Biochemist: Here are the two sequences, each numbered sequentially, without an antibody numbering scheme.

The target, an XRE-family helix-turn-helix transcriptional regulator from Catenuloplanes, possibly just one domain: MEPIVGGSKEAVQVGHVIRTARRARGWSQSRLIDRLRRQAAEEEYRHVLPSDESFKAMVSRWENGHKVPDINYRGLLCRVLAVEPSDLGLGGS

The starting nanobody: EVQLVESGGGLVQAGGSLRLSCVASGIEVEYSSLAWYRQPPGNERDWVATIVRSLKTYADSVKGRFTVSRDNAKNTLYLQMNSLEPEDTATYYCWDDIREIWGQGTLVTVSS

Structure prediction before any mutation:
């Protein structure tokens, strides 16, 4: 019920899932971005992906719990990091 | 106040098993990002395993031998340690990665 404030409890937990899964693969944030771009190309993803500078800022904000990825990015993240959709807040709603 | 209290450490022979527990209060383990670290005598704390939602990850040195899990009803994090080796001797600490809080530690000694 808490309205808003800095990051939400969900945003922090989802951010820890992303960072933990990325680090378990030994990847830098840049490498995660490269793999997200590759996955998007394989899926014929229809949304425009951000520039490298913007994408790095977005990944950093996700991992630190400042913003939750939108549902399209959560889908790509699940496929690239091989995590369960419910770990990123999908599927259980 | 948030507290993490580890237990289950002790002396065990090489090849043996132990299960460590970390009972939490003031947080819900289900919604936290929790980890085990260990500090061998005279060394720094080394990461061992993390559990966040259903994701479980492990340091290479313990993969296949250690399993992290939790029991949400008991608000407890576990570390099952099998095939213990003398280099697993350390004080084991529970860590809440979201709130950055350590438990007090429980000593595991593995004799050869």
């Amino acid at each position: 019920m808490e309205p808003i404030v800095g990051g939400s409890k969900e945003a922090v937990q989802v951010g820890h899932v992303i960072r933990t899964a990325r680090r378990a693969r030994g990847w830098s944030q840049s490498r995660l971005i490269d793999r997200l771009r590759r996955q998007a190309a394989e899926e014929e993803y229809r949304h425009v992906l951000p520039s490298d500078e913007s994408f790095k800022a977005m990944v950093s904000r996700w991992e630190n719990g400042h913003k939750v990825p939108d549902i399209n990015y959560r889908g790509l993240l699940c496929r690239v990091l091989a995590v369960e959709p419910s770990d990123l807040g999908l599927g259980g709603s | 106040e948030v507290q993490l209290v580890e237990s289950g450490g002790g002396l065990v022979q090489a090849g043996g098993s132990l299960r460590l527990s970390c009972v939490a209060s003031g947080i819900e383990v289900e919604y936290s990002s929790l980890a085990w670290y260990r500090q061998p005598p005279g060394n720094e704390r080394d990461w061992v395993a993390t559990i966040v939602r259903s994701l479980k990850t492990y340091a290479d040195s313990v993969k296949g031998r250690f399993t992290v899990s939790r029991d949400n009803a008991k608000n407890t994090l576990y570390l099952q340690m099998n095939s213990l080796e003398p280099e697993d001797t350390a004080t084991y600490y529970c860590w809440d990665d979201i709130r950055e809080i350590w438990g007090q530690g429980t000593l595991v000694t593995v004799s050869s």

Where do they meet?

Structural biologist: Mainly along the target's helix bearing Q13, H16, V17, T20 and A24, with target S86 and D87 alongside. The binder's CDR1 reaches Q13, its CDR3 meets H16, and its CDR2 covers much of the rest. All structures and binding outcomes here are computed, not measured.

Biochemist: The starting design is our running best. What do the binder swaps Y31F+T57H do?

Structural biologist: The variant ranks worse, with no reliable pose to inspect. Y31 hydrogen-bonds to target Q13 through its backbone, which phenylalanine retains. Histidine may fit poorly where the smaller T57 meets target T20 and A24.

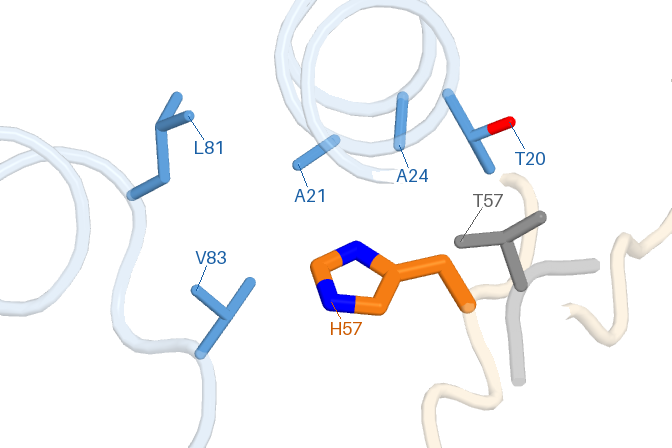
T57H near target T20, A21 and A24, with the old side chain gray, the new one orange and the target's residues blue. Throughout, dashed lines are the polar contacts of just the one model drawn; the text counts only contacts that most of the models share.

Biochemist: And R53H+T57V?

Structural biologist: Predicted binding is weaker, and the pose is uncertain. R53 hydrogen-bonds to target Q13 and the backbone of target S86 and D87, a span histidine probably cannot cover. Valine keeps threonine's shape.

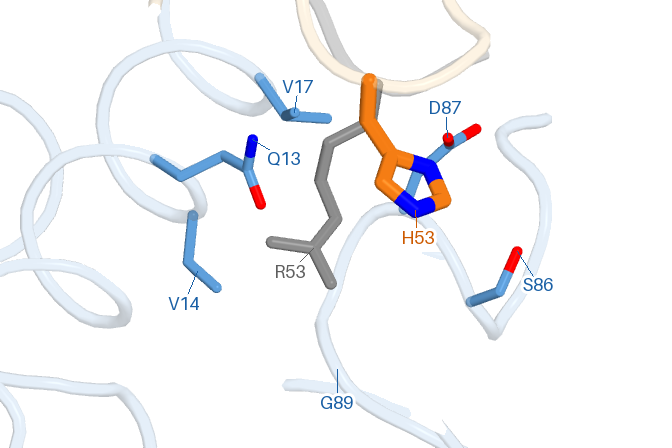
R53H beside target Q13, V17, S86 and D87.

Biochemist: What about E28R+S33G in CDR1?

Structural biologist: It ranks far worse, without a dependable pose. E28 only grazes target K9, but arginine could repel that lysine. Glycine removes the side chain that S33 rests against target H16.

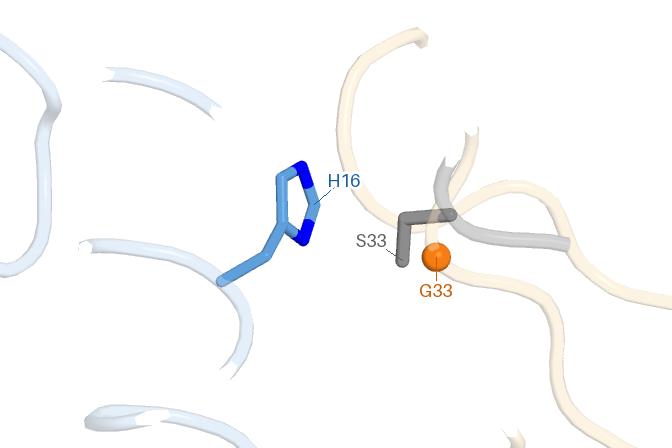
S33G beside target H16.

Biochemist: How does Y31I+D97S fare?

Structural biologist: It is predicted to be very harmful. D97 lies against target H16 and hydrogen-bonds to it, and serine, shorter and uncharged, may not reach. With no clear pose, I cannot separate that from losing Y31's ring.

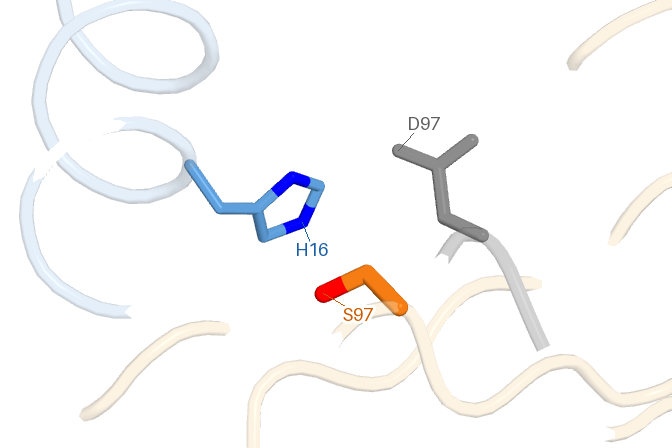
D97S beside target H16.

Biochemist: R53W+L55Q?

Structural biologist: Predicted binding is much weaker, and the placement unresolved. Tryptophan lacks arginine's flexible, bond-rich tip. Glutamine puts an amide where L55 covers target V17, T20 and A21, a largely nonpolar patch that probably suits leucine better.

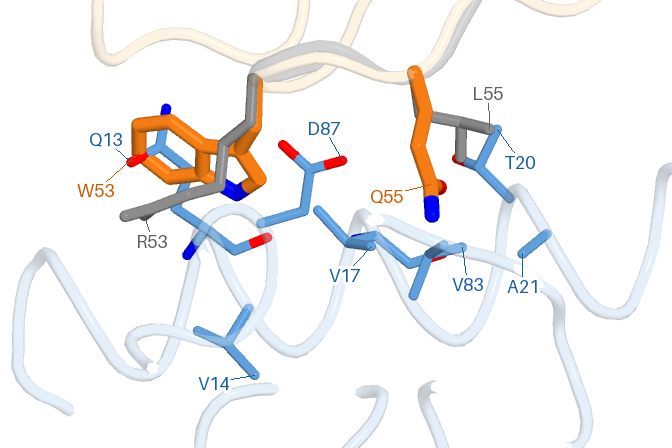
R53W+L55Q laid onto the earlier pose, near target Q13, V17, A21 and D87.

Biochemist: What happens with E30Y+V52N?

Structural biologist: That ranks far worse and finds no convincing pose. E30 bonds to target Q13 through its backbone, so its side chain may matter little. V52 nestles among target H16, V17 and T20, where burying polar asparagine could be costly.

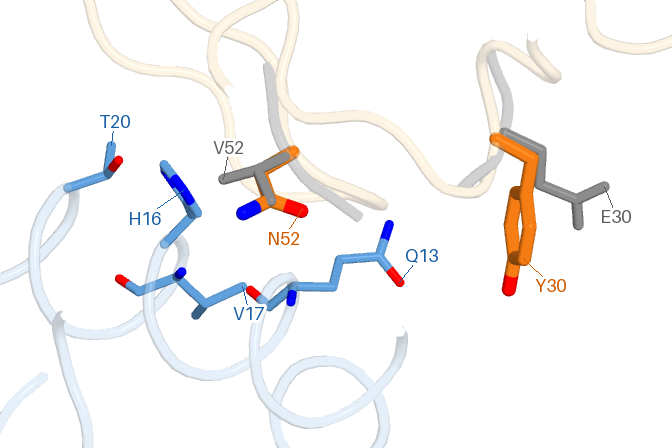
E30Y+V52N laid onto the earlier pose, near target Q13, H16, V17 and T20.

Biochemist: And L55K+D97V?

Structural biologist: The pair is predicted to impair binding severely. The pose is unreliable, but lysine would bring charge to L55's nonpolar patch, and valine's side chain cannot hydrogen-bond to target H16.

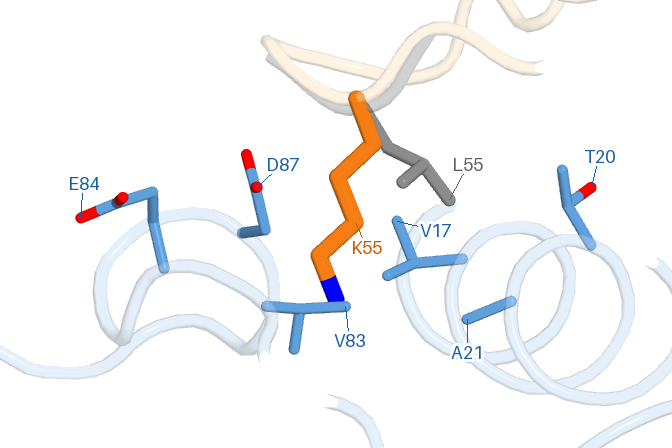
L55K laid onto the earlier pose, near target V17, T20 and A21.

Biochemist: The same positions, with L55G+D97T?

Structural biologist: This also ranks far worse, with the binder's position unsettled. Glycine would leave target V17 and A21 less covered, and threonine's hydroxyl may be a poor substitute for the carboxylate at target H16.

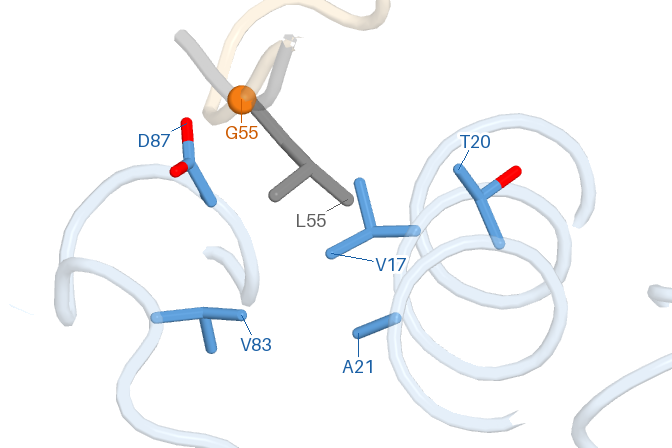
L55G laid onto the earlier pose, near target V17, T20 and A21.

Biochemist: What of R53K+S54L+D97T?

Structural biologist: Predicted binding is far weaker, with no trustworthy pose. Lysine keeps the charge but has fewer ways to hydrogen-bond. S54 grips target D87 through both backbone and hydroxyl, and leucine lacks that hydroxyl. D97's carboxylate goes too, so the blame is unclear.

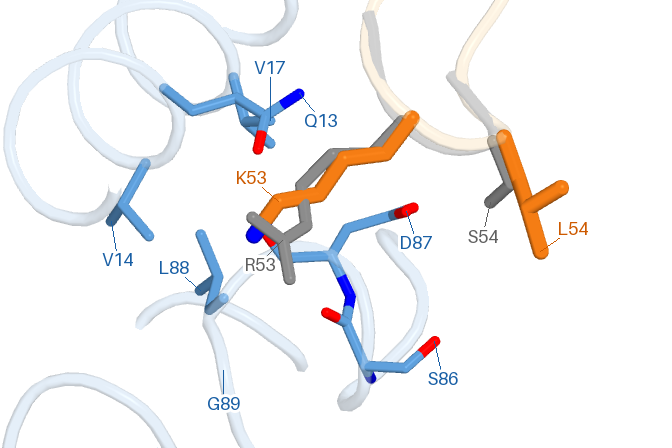
R53K+S54L laid onto the earlier pose, near target Q13, S86 and D87.

Biochemist: S32G+V52F?

Structural biologist: It is predicted to be very harmful, leaving the pose in doubt. S32 only brushes target Q13, though glycine could loosen the loop. Phenylalanine may be too large for V52's place against the helix.

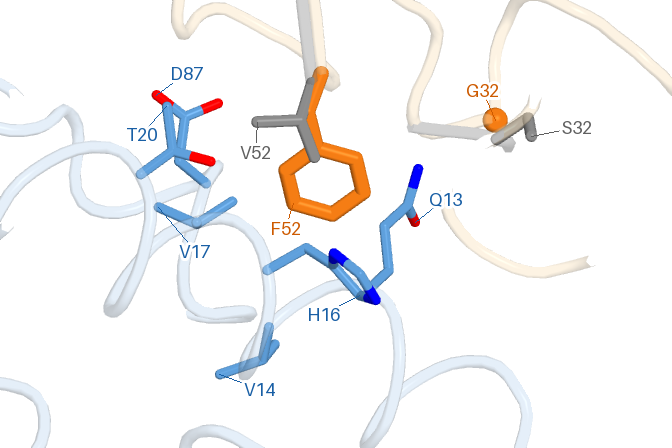
S32G+V52F laid onto the earlier pose, near target Q13, H16, V17 and T20.

Biochemist: How about R53T+D97L+R99D?

Structural biologist: The variant ranks far worse and has no settled pose. R99 makes no lasting target contact. Likelier causes are threonine falling short of R53's partners and leucine giving up the bond to target H16.

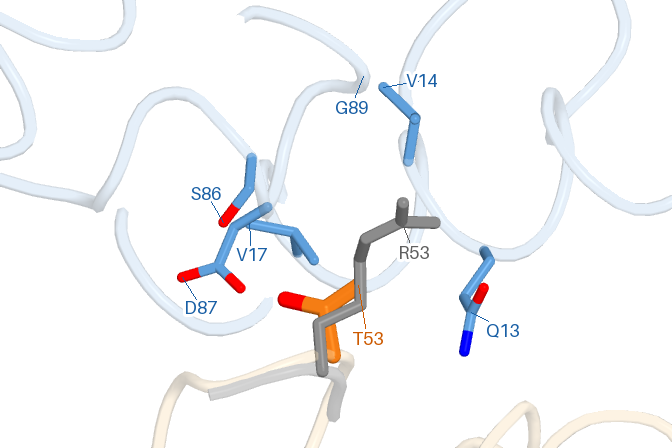
R53T laid onto the earlier pose, near target Q13, S86 and D87.

Biochemist: And S54H+L55I+T57N, all in CDR2?

Structural biologist: Together they are predicted to impair binding greatly. Without a firm pose I can only infer that histidine disturbs the bonds to target D87, isoleucine's branching alters the fit on target V17, or asparagine is too polar for target A24.

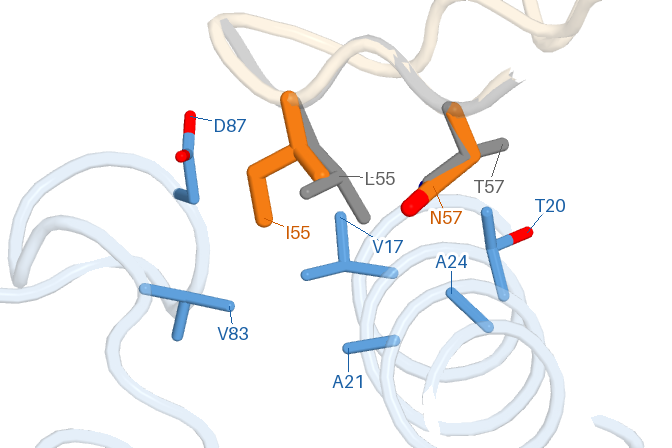
L55I+T57N laid onto the earlier pose, near target V17, T20, A21 and A24.

Biochemist: S54P+T57N+D97F?

Structural biologist: Predicted binding is much weaker, and no pose stands out. Proline has neither a backbone NH nor a hydroxyl to offer target D87, and phenylalanine cannot replace D97's hydrogen bond. Asparagine's share remains unknown.

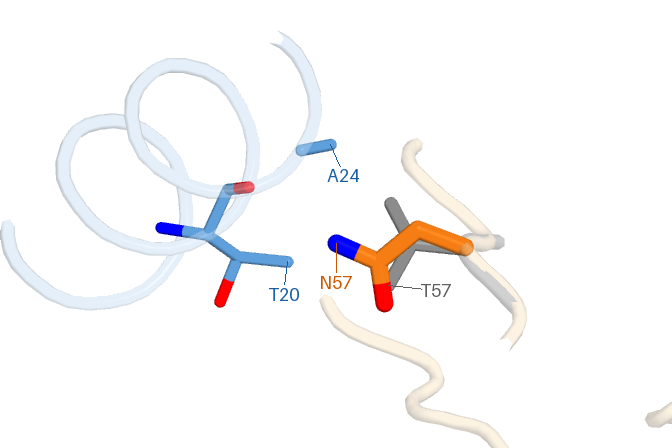
T57N laid onto the earlier pose, near target T20 and A24.

Biochemist: What does R53M+L55I+I98Y do?

Structural biologist: It ranks far worse, again without a reliable placement. Methionine is long but lacks arginine's hydrogen-bond donors. Isoleucine reshapes the L55 contact, and tyrosine may crowd target V12 and H16, where I98 sits.

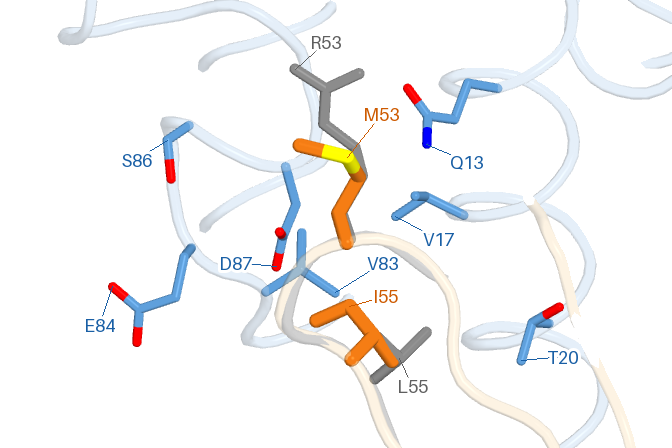
R53M+L55I laid onto the earlier pose, near target Q13, V17, T20 and D87.

Biochemist: And E28D+T57V+D97E?

Structural biologist: This ranks better and becomes the running best. V57 keeps the contacts with target T20 and A24, with a methyl replacing the hydroxyl, which may suit that spot. Yet D28 loses its slight touch on target K9, E97 only skims target H16 and T20, and R53 loses hydrogen bonds to target Q13 and D87's backbone. The contacts don't explain the gain, though valine's presence here suggests R53H was the trouble in R53H+T57V.

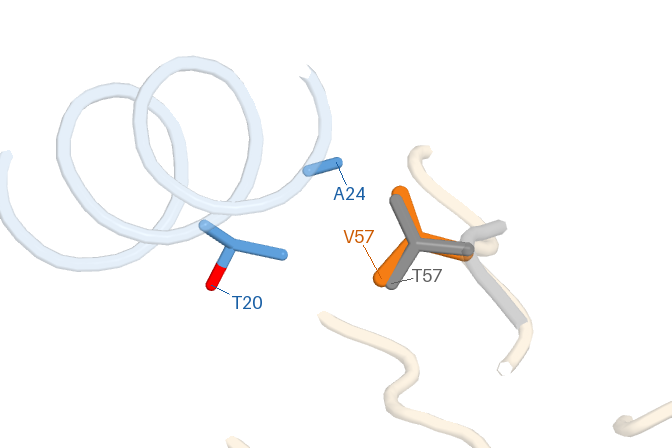
T57V beside target T20 and A24.

Biochemist: On that background, S33H+R53H+V57Y?

Structural biologist: It is predicted to be very harmful, and the pose becomes uncertain. Rings replace the compact S33 and V57, possibly crowding the helix, while histidine may not match R53's reach across target Q13, V17 and D87.

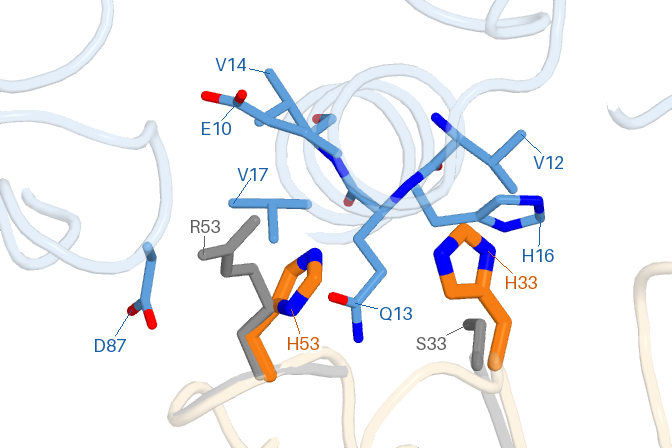
S33H+R53H laid onto the earlier pose, near target Q13, H16, V17 and D87.

Biochemist: S32Q+R99E?

Structural biologist: Predicted binding is stronger, so both swaps join the running best. Q32 only brushes target Q13, as serine does, and position 99 makes no lasting contact before or after. The contacts offer no explanation.

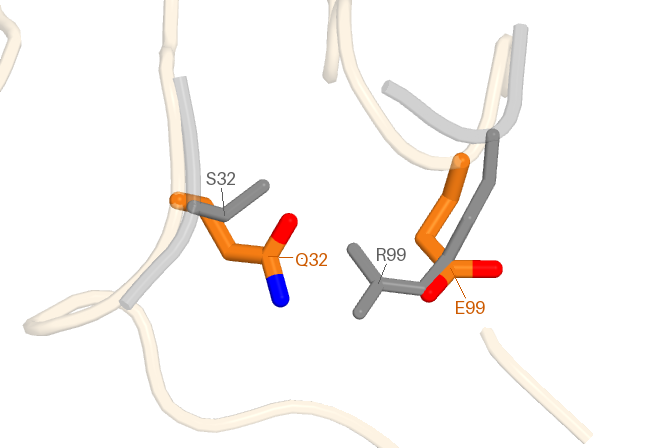
S32Q+R99E, with no target residue close enough to be drawn.

Biochemist: What about E97D+E100K?

Structural biologist: The pair is predicted to improve binding and is carried forward. Where E97 only grazes target H16, the restored D97 lies against it and hydrogen-bonds to it, suggesting that the shorter acid fits better. S33 gains a bond to that histidine too, while E30 loses its backbone bond to target Q13. Position 100 has no steady contact either way, but the two swaps' effects cannot be separated.

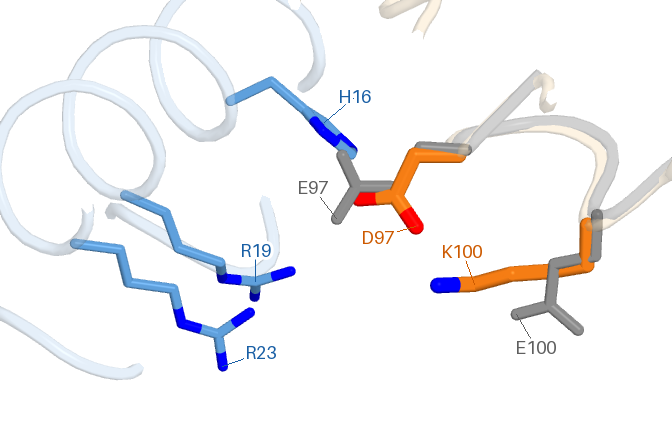
E97D+E100K near target H16, R19 and R23.

Biochemist: And Y31S+S33H+S54R?

Structural biologist: It ranks far worse, with no dependable pose, so the running best stands. Serine removes Y31's ring from target Q13, and bulkier residues replace the serines bonded to target H16 and D87. Arginine could pair with that aspartate in principle, but may lack room.

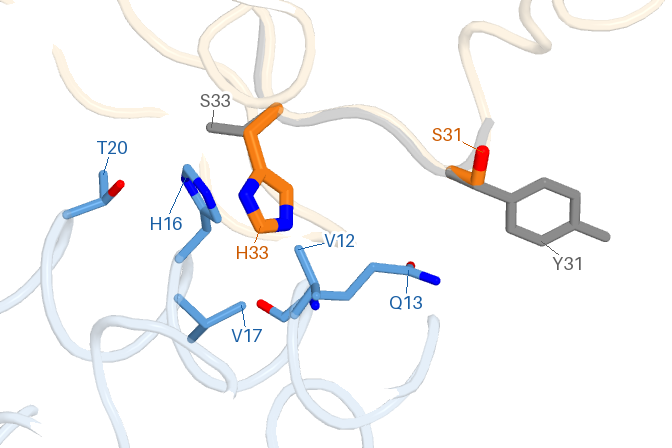
Y31S+S33H laid onto the earlier pose, near target Q13 and H16.

Biochemist: Which design is best overall?

Structural biologist: The one carrying E28D+S32Q+T57V+R99E+E100K, with D97 back as it began. It ranks far better than the start, and its predicted interface is moderately confident. R53 again bonds to target Q13 and D87's backbone, and also forms a salt bridge with target E10.

Its sequence: EVQLVESGGGLVQAGGSLRLSCVASGIDVEYQSLAWYRQPPGNERDWVATIVRSLKVYADSVKGRFTVSRDNAKNTLYLQMNSLEPEDTATYYCWDDIEKIWGQGTLVTVSS

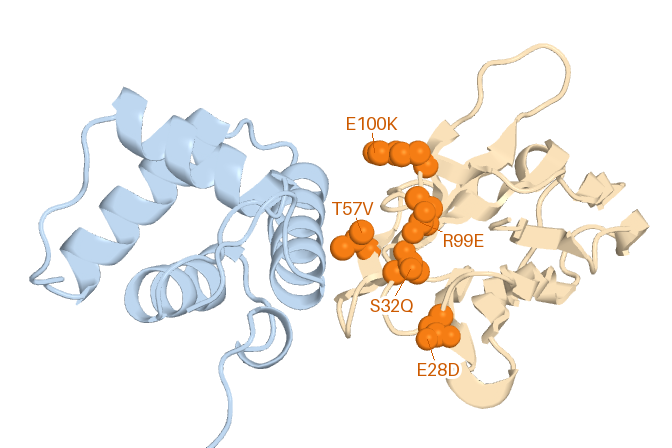
The final complex, with the target pale blue, the binder pale orange and side chains that differ from the start as orange spheres.

Biochemist: So what does this target want from a binder?

Structural biologist: The predictions favor a nonpolar core with well-placed polar groups around it. The binder's V52, L55 and V57, helped by T50, cover the target's V17, T20, A21 and A24, while I98 meets target V12 and H16. Target H16 suits a short acid at binder position 97 and serine at 33. Target D87 suits serine at 54, and arginine at 53 links it to target Q13, against which the binder's Y31 rests.

They argue against replacing R53 or S54, putting rings at 33, 52 or 57, placing polar residues or glycine on the nonpolar patch, or removing the acid at 97. Binder positions 28, 32, 99 and 100, with little or no contact, have room for change. Every variant combines swaps, so each single-position preference remains an inference.